Engineer: The target is a fungal peptide-methionine (R)-S-oxide reductase: MTSYPVQKTPQEWQAILTPEQYRILRLKGTEPPGSGVYDKHYPSKGIYRCAGCDAPLYKASHKFSSGCGWPAYYDCIPGAVERHEDRSHGMVRTEIVCARCGGHLGHVFKGEGFPTPTDERHCVNSISLRFTEDEEEAGEGKKDEEGENKA

The starting minibinder is: MELDDLLIFEDQKEEIELLTEEEKEIIEELAEFGAERGFKVYVNIFKDDEDEDEELIAQLAFWRGKKFVFALILRRKR

Folding the sequences together gives this model.
Amino acid sequence: MTSYPVQKTPQEWQAILTPEQYRILRLKGTEPPGSGVYDKHYPSKGIYRCAGCDAPLYKASHKFSSGCGWPAYYDCIPGAVERHEDRSHGMVRTEIVCARCGGHLGHVFKGEGFPTPTDERHCVNSISLRFTEDEEEAGEGKKDEEGENKA
Amino acid sequence: MELDDLLIFEDQKEEIELLTEEEKEIIEELAEFGAERGFKVYVNIFKDDEDEDEELIAQLAFWRGKKFVFALILRRKR
Repeated sequence: MTSYPVQKTPQEWQAILTPEQYRILRLKGTEPPGSGVYDKHYPSKGIYRCAGCDAPLYKASHKFSSGCGWPAYYDCIPGAVERHEDRSHGMVRTEIVCARCGGHLGHVFKGEGFPTPTDERHCVNSISLRFTEDEEEAGEGKKDEEGENKA
Repeated sequence: MELDDLLIFEDQKEEIELLTEEEKEIIEELAEFGAERGFKVYVNIFKDDEDEDEELIAQLAFWRGKKFVFALILRRKR
């Protein structure tokens, strides 16, 4: 049994997620390349959060341009992302999920040689994310304390 | 036209080989049906291997313009 800190029934998830969010976060879908609002989104600060449970996942500073058609991050907030290797057929893709709710984020790739601090690329669906301009908001409910606007 | 041209990921050879010929034809026919009606159709194929034997999933996402409209999720149960 997978045990995540945030667990909801399929019906409960469907009540708070759009149909596309549900397909990607809960049913492991993937958005078309180049379609996501965060694909070409390079803010100077802020946090990309799980669209399902609001957990902080990536800092703006983790984001880089990979040219692959999806948001790319060379690192994540410590402990925020869990990896699942598919060993059934020797697959090369490693799935990454939100460590708090298990929501599907995408895949991580290694050894690609990008000029970034790590050898990893987290290739993430924009639909799995919600960006906020607040910087260090890790607690529940507090998303911005420095006078930045919130939606 | 062909399944390879519809895939979100270009390197899904192993996933495609898990499909039967009939399953490939059905996916292609559904995608062509959507295309004839003005949808862009994107296909992703993967295994859902939580603890079951090799449940294969194909998701067909139907877009009109820049908006997602709906998806068909096809699964093989065992």

Analyst: All the structures and binding effects here are predicted by computation, not measured.

Engineer: With that binder as the parent, how does Ile8→Met/Glu15→Asp/Tyr42→Phe/Lys47→Phe look for binding?

Analyst: Poor; predicted binding deteriorates sharply. The parent's Ile8 rests on target Thr30 and Trp70, Glu15 pairs with target Arg93, and Tyr42 and Lys47 meet target Pro32 and His89, respectively. The candidate cannot be placed reliably, and no single mutation can be blamed.

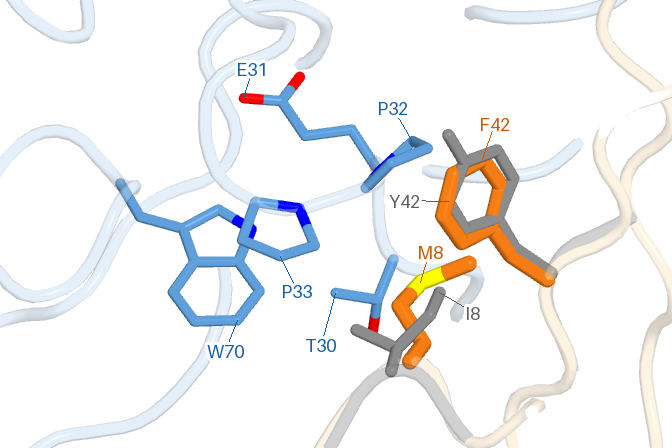
Ile8→Met/Tyr42→Phe overlaid on the parent's pose near target Thr30, Pro32 and Trp70, with old side chains gray, new ones orange and target residues blue. These views use one predicted model apiece and draw its polar contacts as dashes; the discussion ignores those that don't recur across predictions.

Engineer: Tell me whether Glu54→Tyr/Arg75→Val gains or loses affinity.

Analyst: Neither; predicted affinity is about unchanged, so the parent stays. Of these two strand residues, only Arg75 grazes the target, at Leu27, and neither replacement makes a lasting contact.

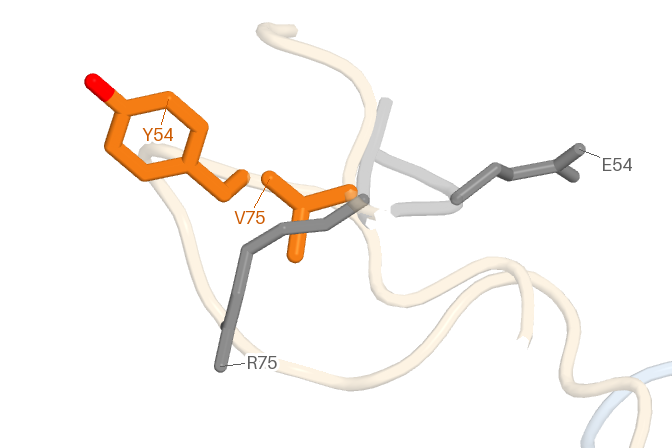
Glu54→Tyr/Arg75→Val, with the parent overlaid on the candidate's pose and no target residue close enough to draw.

Engineer: Does Ile73→Arg outperform the parent?

Analyst: No, it is predicted to underperform badly. Ile73, on strand 4, brushes target Leu27. A charge may be awkward beside that leucine, but the complex is too uncertain to tell.

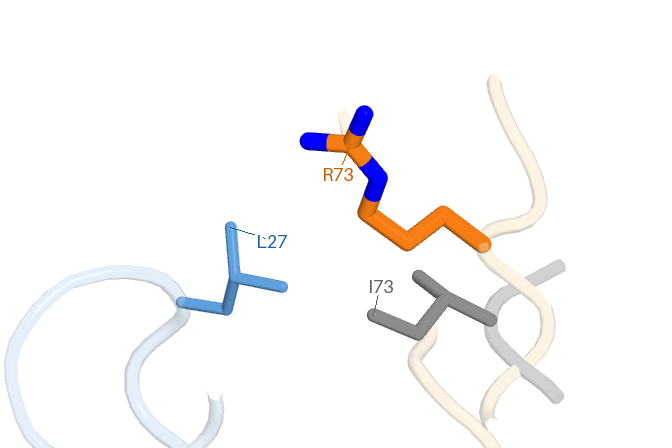
Ile73→Arg beside target Leu27.

Engineer: Would Trp63→Tyr bind less well than the parent?

Analyst: No, it is expected to bind far better, and becomes the parent. On strand 3, tryptophan lies against target Pro32 and Ser35. Tyrosine keeps the Pro32 contact, packs against target Glu20, and hydrogen-bonds to both Glu20 and Arg23. A ring tipped with a hydroxyl seems to suit this partly charged patch.

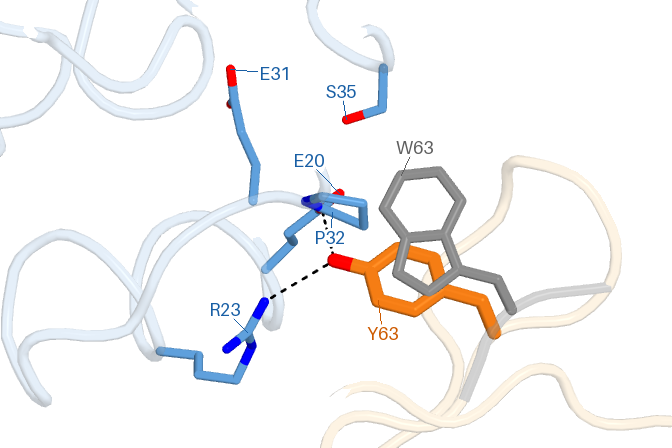
Trp63→Tyr among target Glu20, Arg23, Pro32 and Ser35.

Engineer: Is complex formation favoured or disfavoured by Lys47→Phe/Glu50→Tyr?

Analyst: Favoured in the prediction, and both strand 2 mutations carry forward. Lys47 touches target Ser88, whereas Phe47 meets target His89, plausibly a good partner for a ring. Position 50 loses its faint contacts with target Met1 and Lys28. Neither mutation's contribution is isolated.

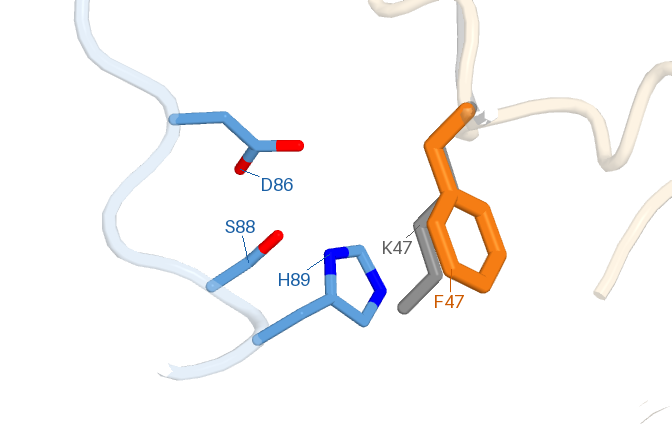
Lys47→Phe near target Asp86, Ser88 and His89.

Engineer: How does Asp5→Tyr/Phe9→Tyr/Glu29→Lys/Gln59→Glu look?

Analyst: Very poor; modelled binding drops steeply. On strand 3, Gln59's hydrogen bonds to target Arg23 and the Leu27 backbone give way to a salt bridge with Arg23. Loop residue Tyr9 keeps target Trp70 but loses Thr30, while positions 5 and 29 make no stable contact. The binder shifts, breaking Asp11's bridge to target Arg93 and Tyr63's bond to Arg23.

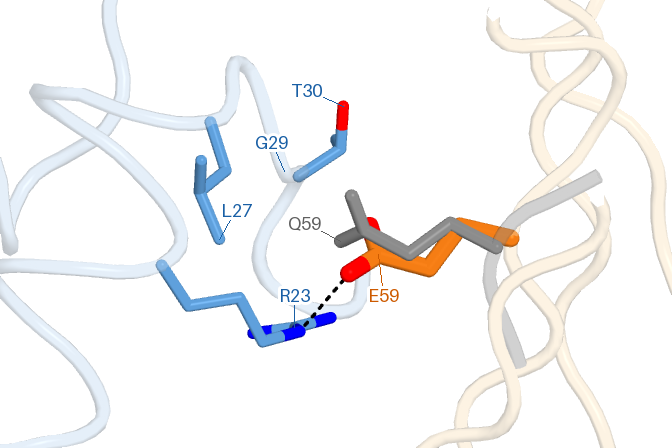
Gln59→Glu near target Arg23 and Leu27.

Engineer: Does Ile8→Asn/Phe9→Tyr/Glu15→Asp/Ala61→Asn gain or lose affinity?

Analyst: It loses much of its predicted affinity. The parent's Ile8 and Phe9 cover target Thr30 and Trp70, Glu15 pairs with target Arg93, and Ala61 skims target Arg23. A more polar loop may cover Trp70 poorly, though no dependable complex emerges to confirm that.

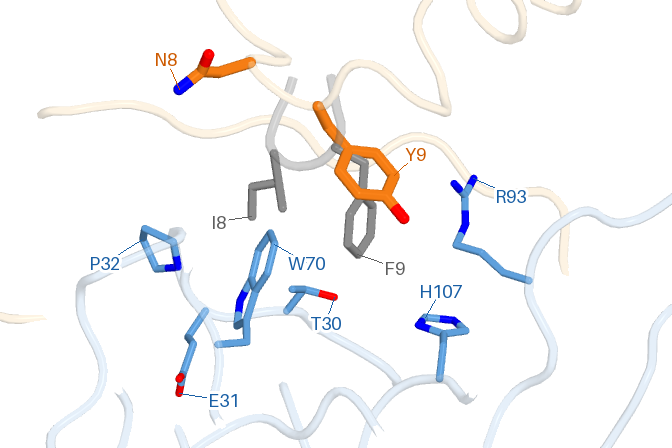
Ile8→Asn/Phe9→Tyr overlaid on the parent's pose near target Thr30 and Trp70.

Engineer: Does Phe9→Pro/Glu15→Asp/Tyr42→Phe/Gln59→Glu outperform the parent?

Analyst: No, its computed binding is far weaker. The mutations alter the partners of target Trp70, Arg93, Pro32 and Arg23 all at once. With the binder's placement unresolved, their effects cannot be separated.

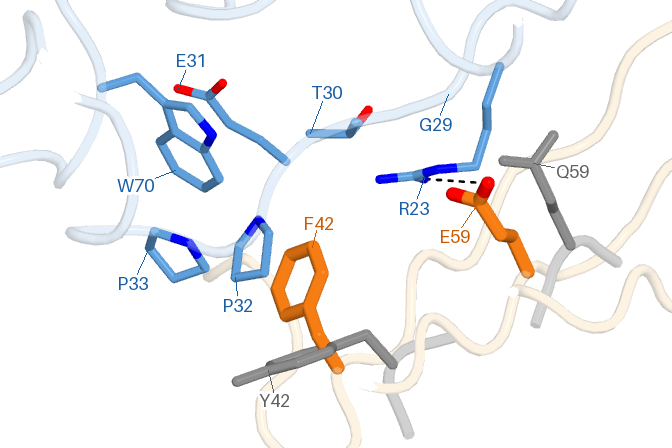
Tyr42→Phe/Gln59→Glu near target Arg23, Thr30 and Pro32.

Engineer: Would Ile73→Arg bind less well on the present parent?

Analyst: Yes, less well, by prediction. Arginine lies more fully against target Leu27 than isoleucine does, so the contacts don't explain the loss.

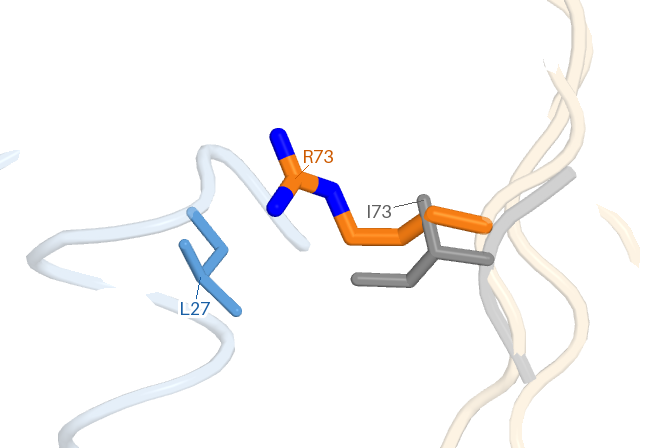
Ile73→Arg next to target Leu27.

Engineer: Is complex formation favoured by Glu15→Asp/Gln59→Glu?

Analyst: It is strongly disfavoured in the model. On helix 1, the shorter Asp15 loses the bridge to target Arg93. Glu59 pairs with target Arg23 and bonds to the target backbone at Thr30 instead of Leu27. Binder Asn44 gains a bond to Thr30, but Phe47 and Phe68 lose target His89 and Pro19. The losses apparently outweigh the gains.

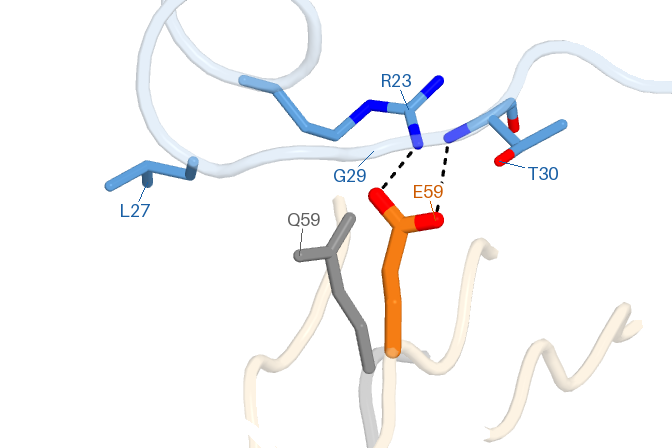
Gln59→Glu among target Arg23, Leu27, Gly29 and Thr30.

Engineer: How does Phe47→Asn/Tyr63→Glu look for binding?

Analyst: Poor; predicted binding is much worse, with no clear docking arrangement. The rings facing target His89 and Pro32 are both gone, and Glu63 may repel target Glu20, which tyrosine hydrogen-bonds.

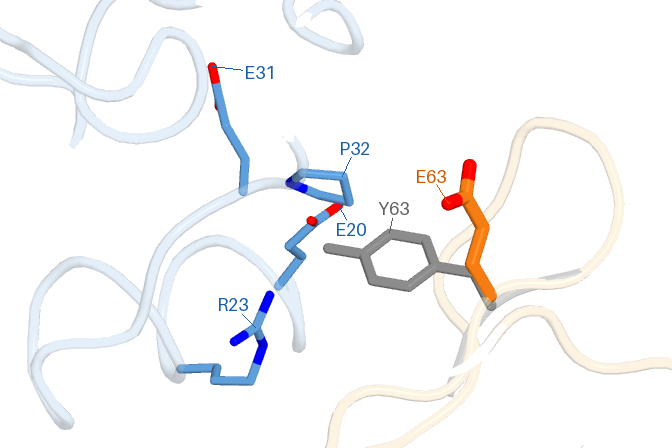
Tyr63→Glu overlaid on the parent's pose near target Glu20, Arg23 and Pro32.

Engineer: Tell me whether Ile8→Pro/Glu14→Pro/Glu15→Asp/Phe46→Ile gains or loses affinity.

Analyst: It loses predicted affinity. Pro8 gives up target Thr30 and Trp70, and Pro14, which only grazes target Gly90, may strain helix 1. Asp15 keeps the bridge to target Arg93, but Asp11 loses its own. Ile46 still meets target Lys28, and Asn44 gains bonds to target Arg23 and Thr30, seemingly too little to compensate.

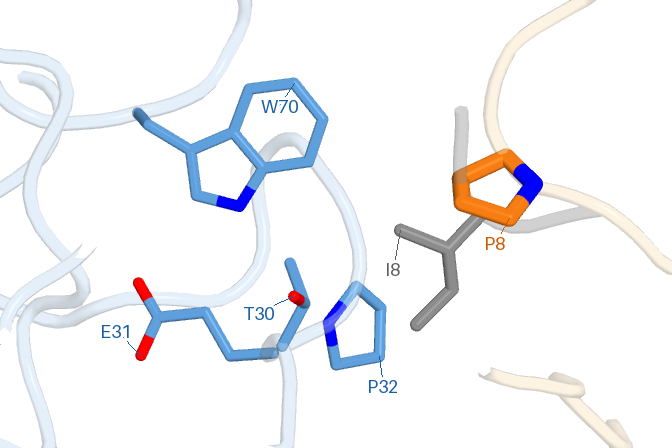
Ile8→Pro near target Thr30 and Trp70.

Engineer: Does Glu15→Trp/Arg78→Ser outperform the parent?

Analyst: No, it is expected to underperform. Trp15 lies against target Met91 and Arg93 but cannot form a salt bridge, and binder Asp11 loses its bridge too, which probably matters. Gln59 also stops packing against target Arg23, and Ser78 drops a faint contact with target His89.

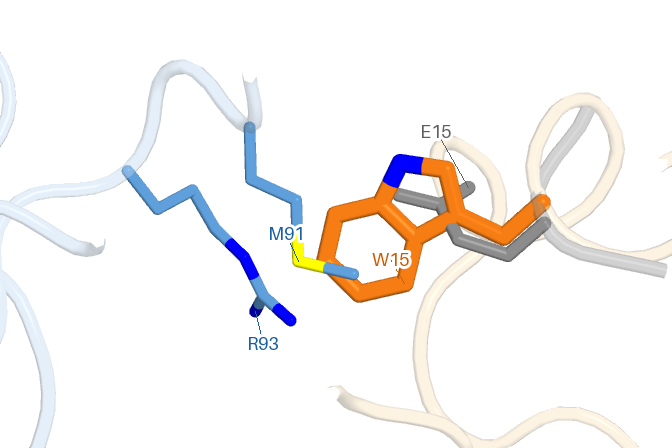
Glu15→Trp beside target Met91 and Arg93.

Engineer: Would Tyr42→Phe/Gln59→Trp bind less well?

Analyst: Yes, far less well in the prediction, which yields no trustworthy pose. Position 42, on strand 1 against target Pro32, loses its hydroxyl. Tryptophan may be too bulky where Gln59 bonds to target Arg23 and Leu27. Either mutation could be responsible.

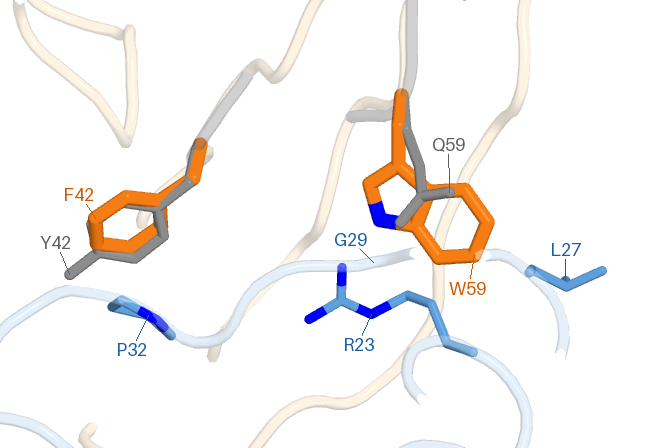
Tyr42→Phe/Gln59→Trp overlaid on the parent's pose near target Arg23, Leu27 and Pro32.

Engineer: Is complex formation favoured or disfavoured by Phe9→Pro/Glu15→Asp/Phe46→Ile/Ile73→Arg?

Analyst: Favoured, as modelled, and this becomes the parent. Pro9 retains target Thr30 and Trp70, and Ile46 retains target Lys28. Asp15 holds target Arg93 and adds Met91, while Arg73 settles against target Leu27. The binder shifts: Asp11 trades Arg93 for target Phe109, Ile8 leaves Thr30, and Gln12 and Asn44 hydrogen-bond to target Thr30 and Arg23, respectively. Since Arg73 alone is unfavourable, the gain probably depends on the combination.

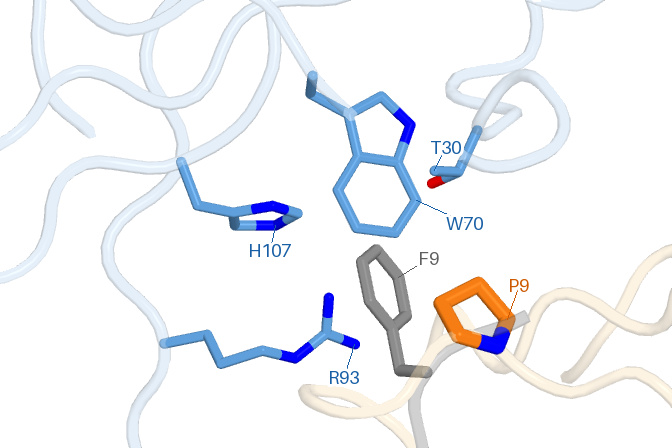
Phe9→Pro near target Thr30, Trp70, Arg93 and His107.

Engineer: How does Asp11→Glu/Asn44→Glu/Phe47→Glu/Arg73→Ile look?

Analyst: Poor; computed binding deteriorates. On strand 1, Glu44 gains a salt bridge to target Arg23, and Ile73 keeps target Leu27. But Glu11 and Glu47 lose target Phe109 and His89. The pose moves, taking Pro9 from target Thr30 and Trp70 to Pro33 and breaking Gln12's bond, which may cost more than the new contacts return.

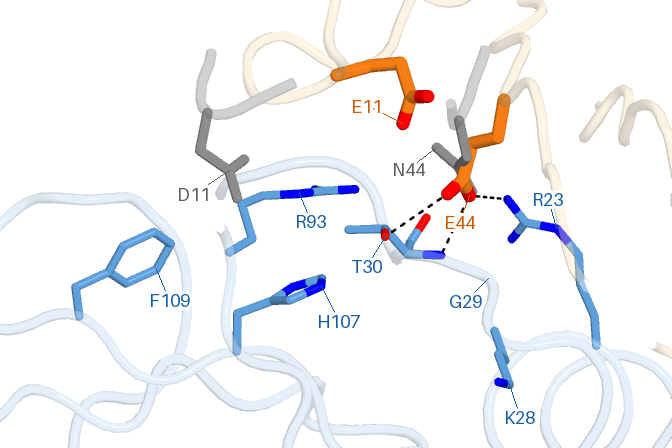
Asp11→Glu/Asn44→Glu near target Arg23, Thr30, Arg93 and Phe109.

Engineer: Does Asp11→Tyr/Glu14→Ile/Leu18→Asn/Ala71→Tyr gain or lose affinity?

Analyst: It is predicted to lose heavily. The three original helix 1 residues cover target Phe109, Met91 and His89, and Ala71 sits against target Arg23. Tyrosines might crowd these sites and asparagine might pack less well than leucine, but the candidate's position is uncertain.

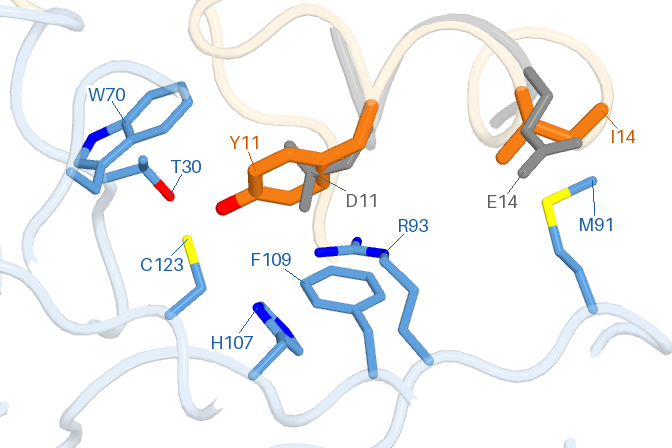
Asp11→Tyr/Glu14→Ile overlaid on the parent's pose near target Met91, Arg93 and Phe109.

Engineer: Does Asn44→Thr/Tyr63→Trp outperform the parent?

Analyst: No, it falls far short in predicted binding, without a settled pose. Asn44 bonds to target Arg23 and the Thr30 backbone, which the shorter threonine may not reach. Tryptophan lacks Tyr63's hydroxyl for target Glu20 and Arg23, consistent with the earlier single mutation there.

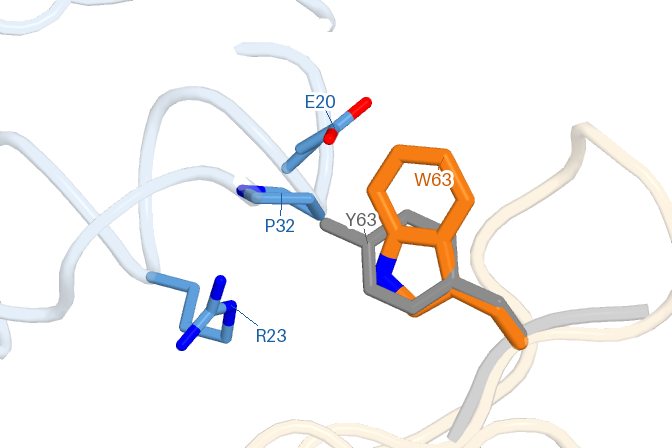
Tyr63→Trp overlaid on the parent's pose near target Glu20, Arg23 and Pro32.

Engineer: Which candidate ranks best overall?

Analyst: The one carrying Phe9→Pro/Glu15→Asp/Phe46→Ile/Lys47→Phe/Glu50→Tyr/Trp63→Tyr/Ile73→Arg, predicted to bind far better than the start: MELDDLLIPEDQKEDIELLTEEEKEIIEELAEFGAERGFKVYVNIIFDDYDEDEELIAQLAFYRGKKFVFALRLRRKR

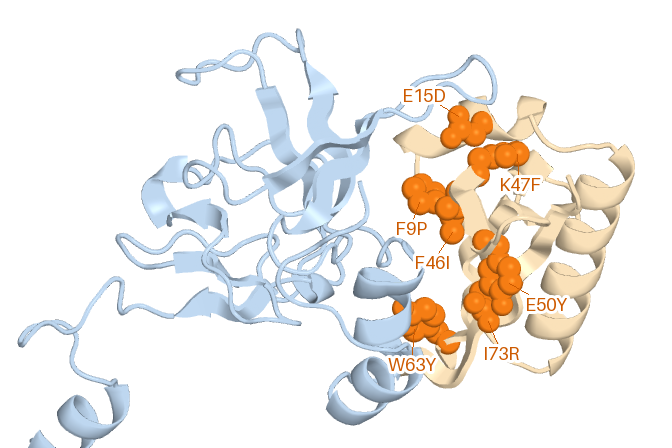
The whole final complex, with the target pale blue, the binder pale orange and side chains that differ from the start as orange spheres.

Engineer: What does this target want from a binder?

Analyst: The predictions most clearly favour tyrosine at binder position 63, bonding to target Glu20 and Arg23. Around that arginine they favour neutral amides at 44 and 59, small residues at 61 and 71, and a ring at 68. Elsewhere they favour Tyr42 against target Pro32, an aromatic at 47 against target His89, acids at 15 and 48 for target Arg93 and Lys28, and nonpolar packing from 9 and 18 onto target Trp70 and Met91. Most of these preferences rest on grouped mutations or contacts alone. The predictions argue against acids at 47, 59 or 63, bulk at 59, and Arg73 on its own, and against adding a salt bridge to Arg23 at the expense of existing packing and hydrogen bonds.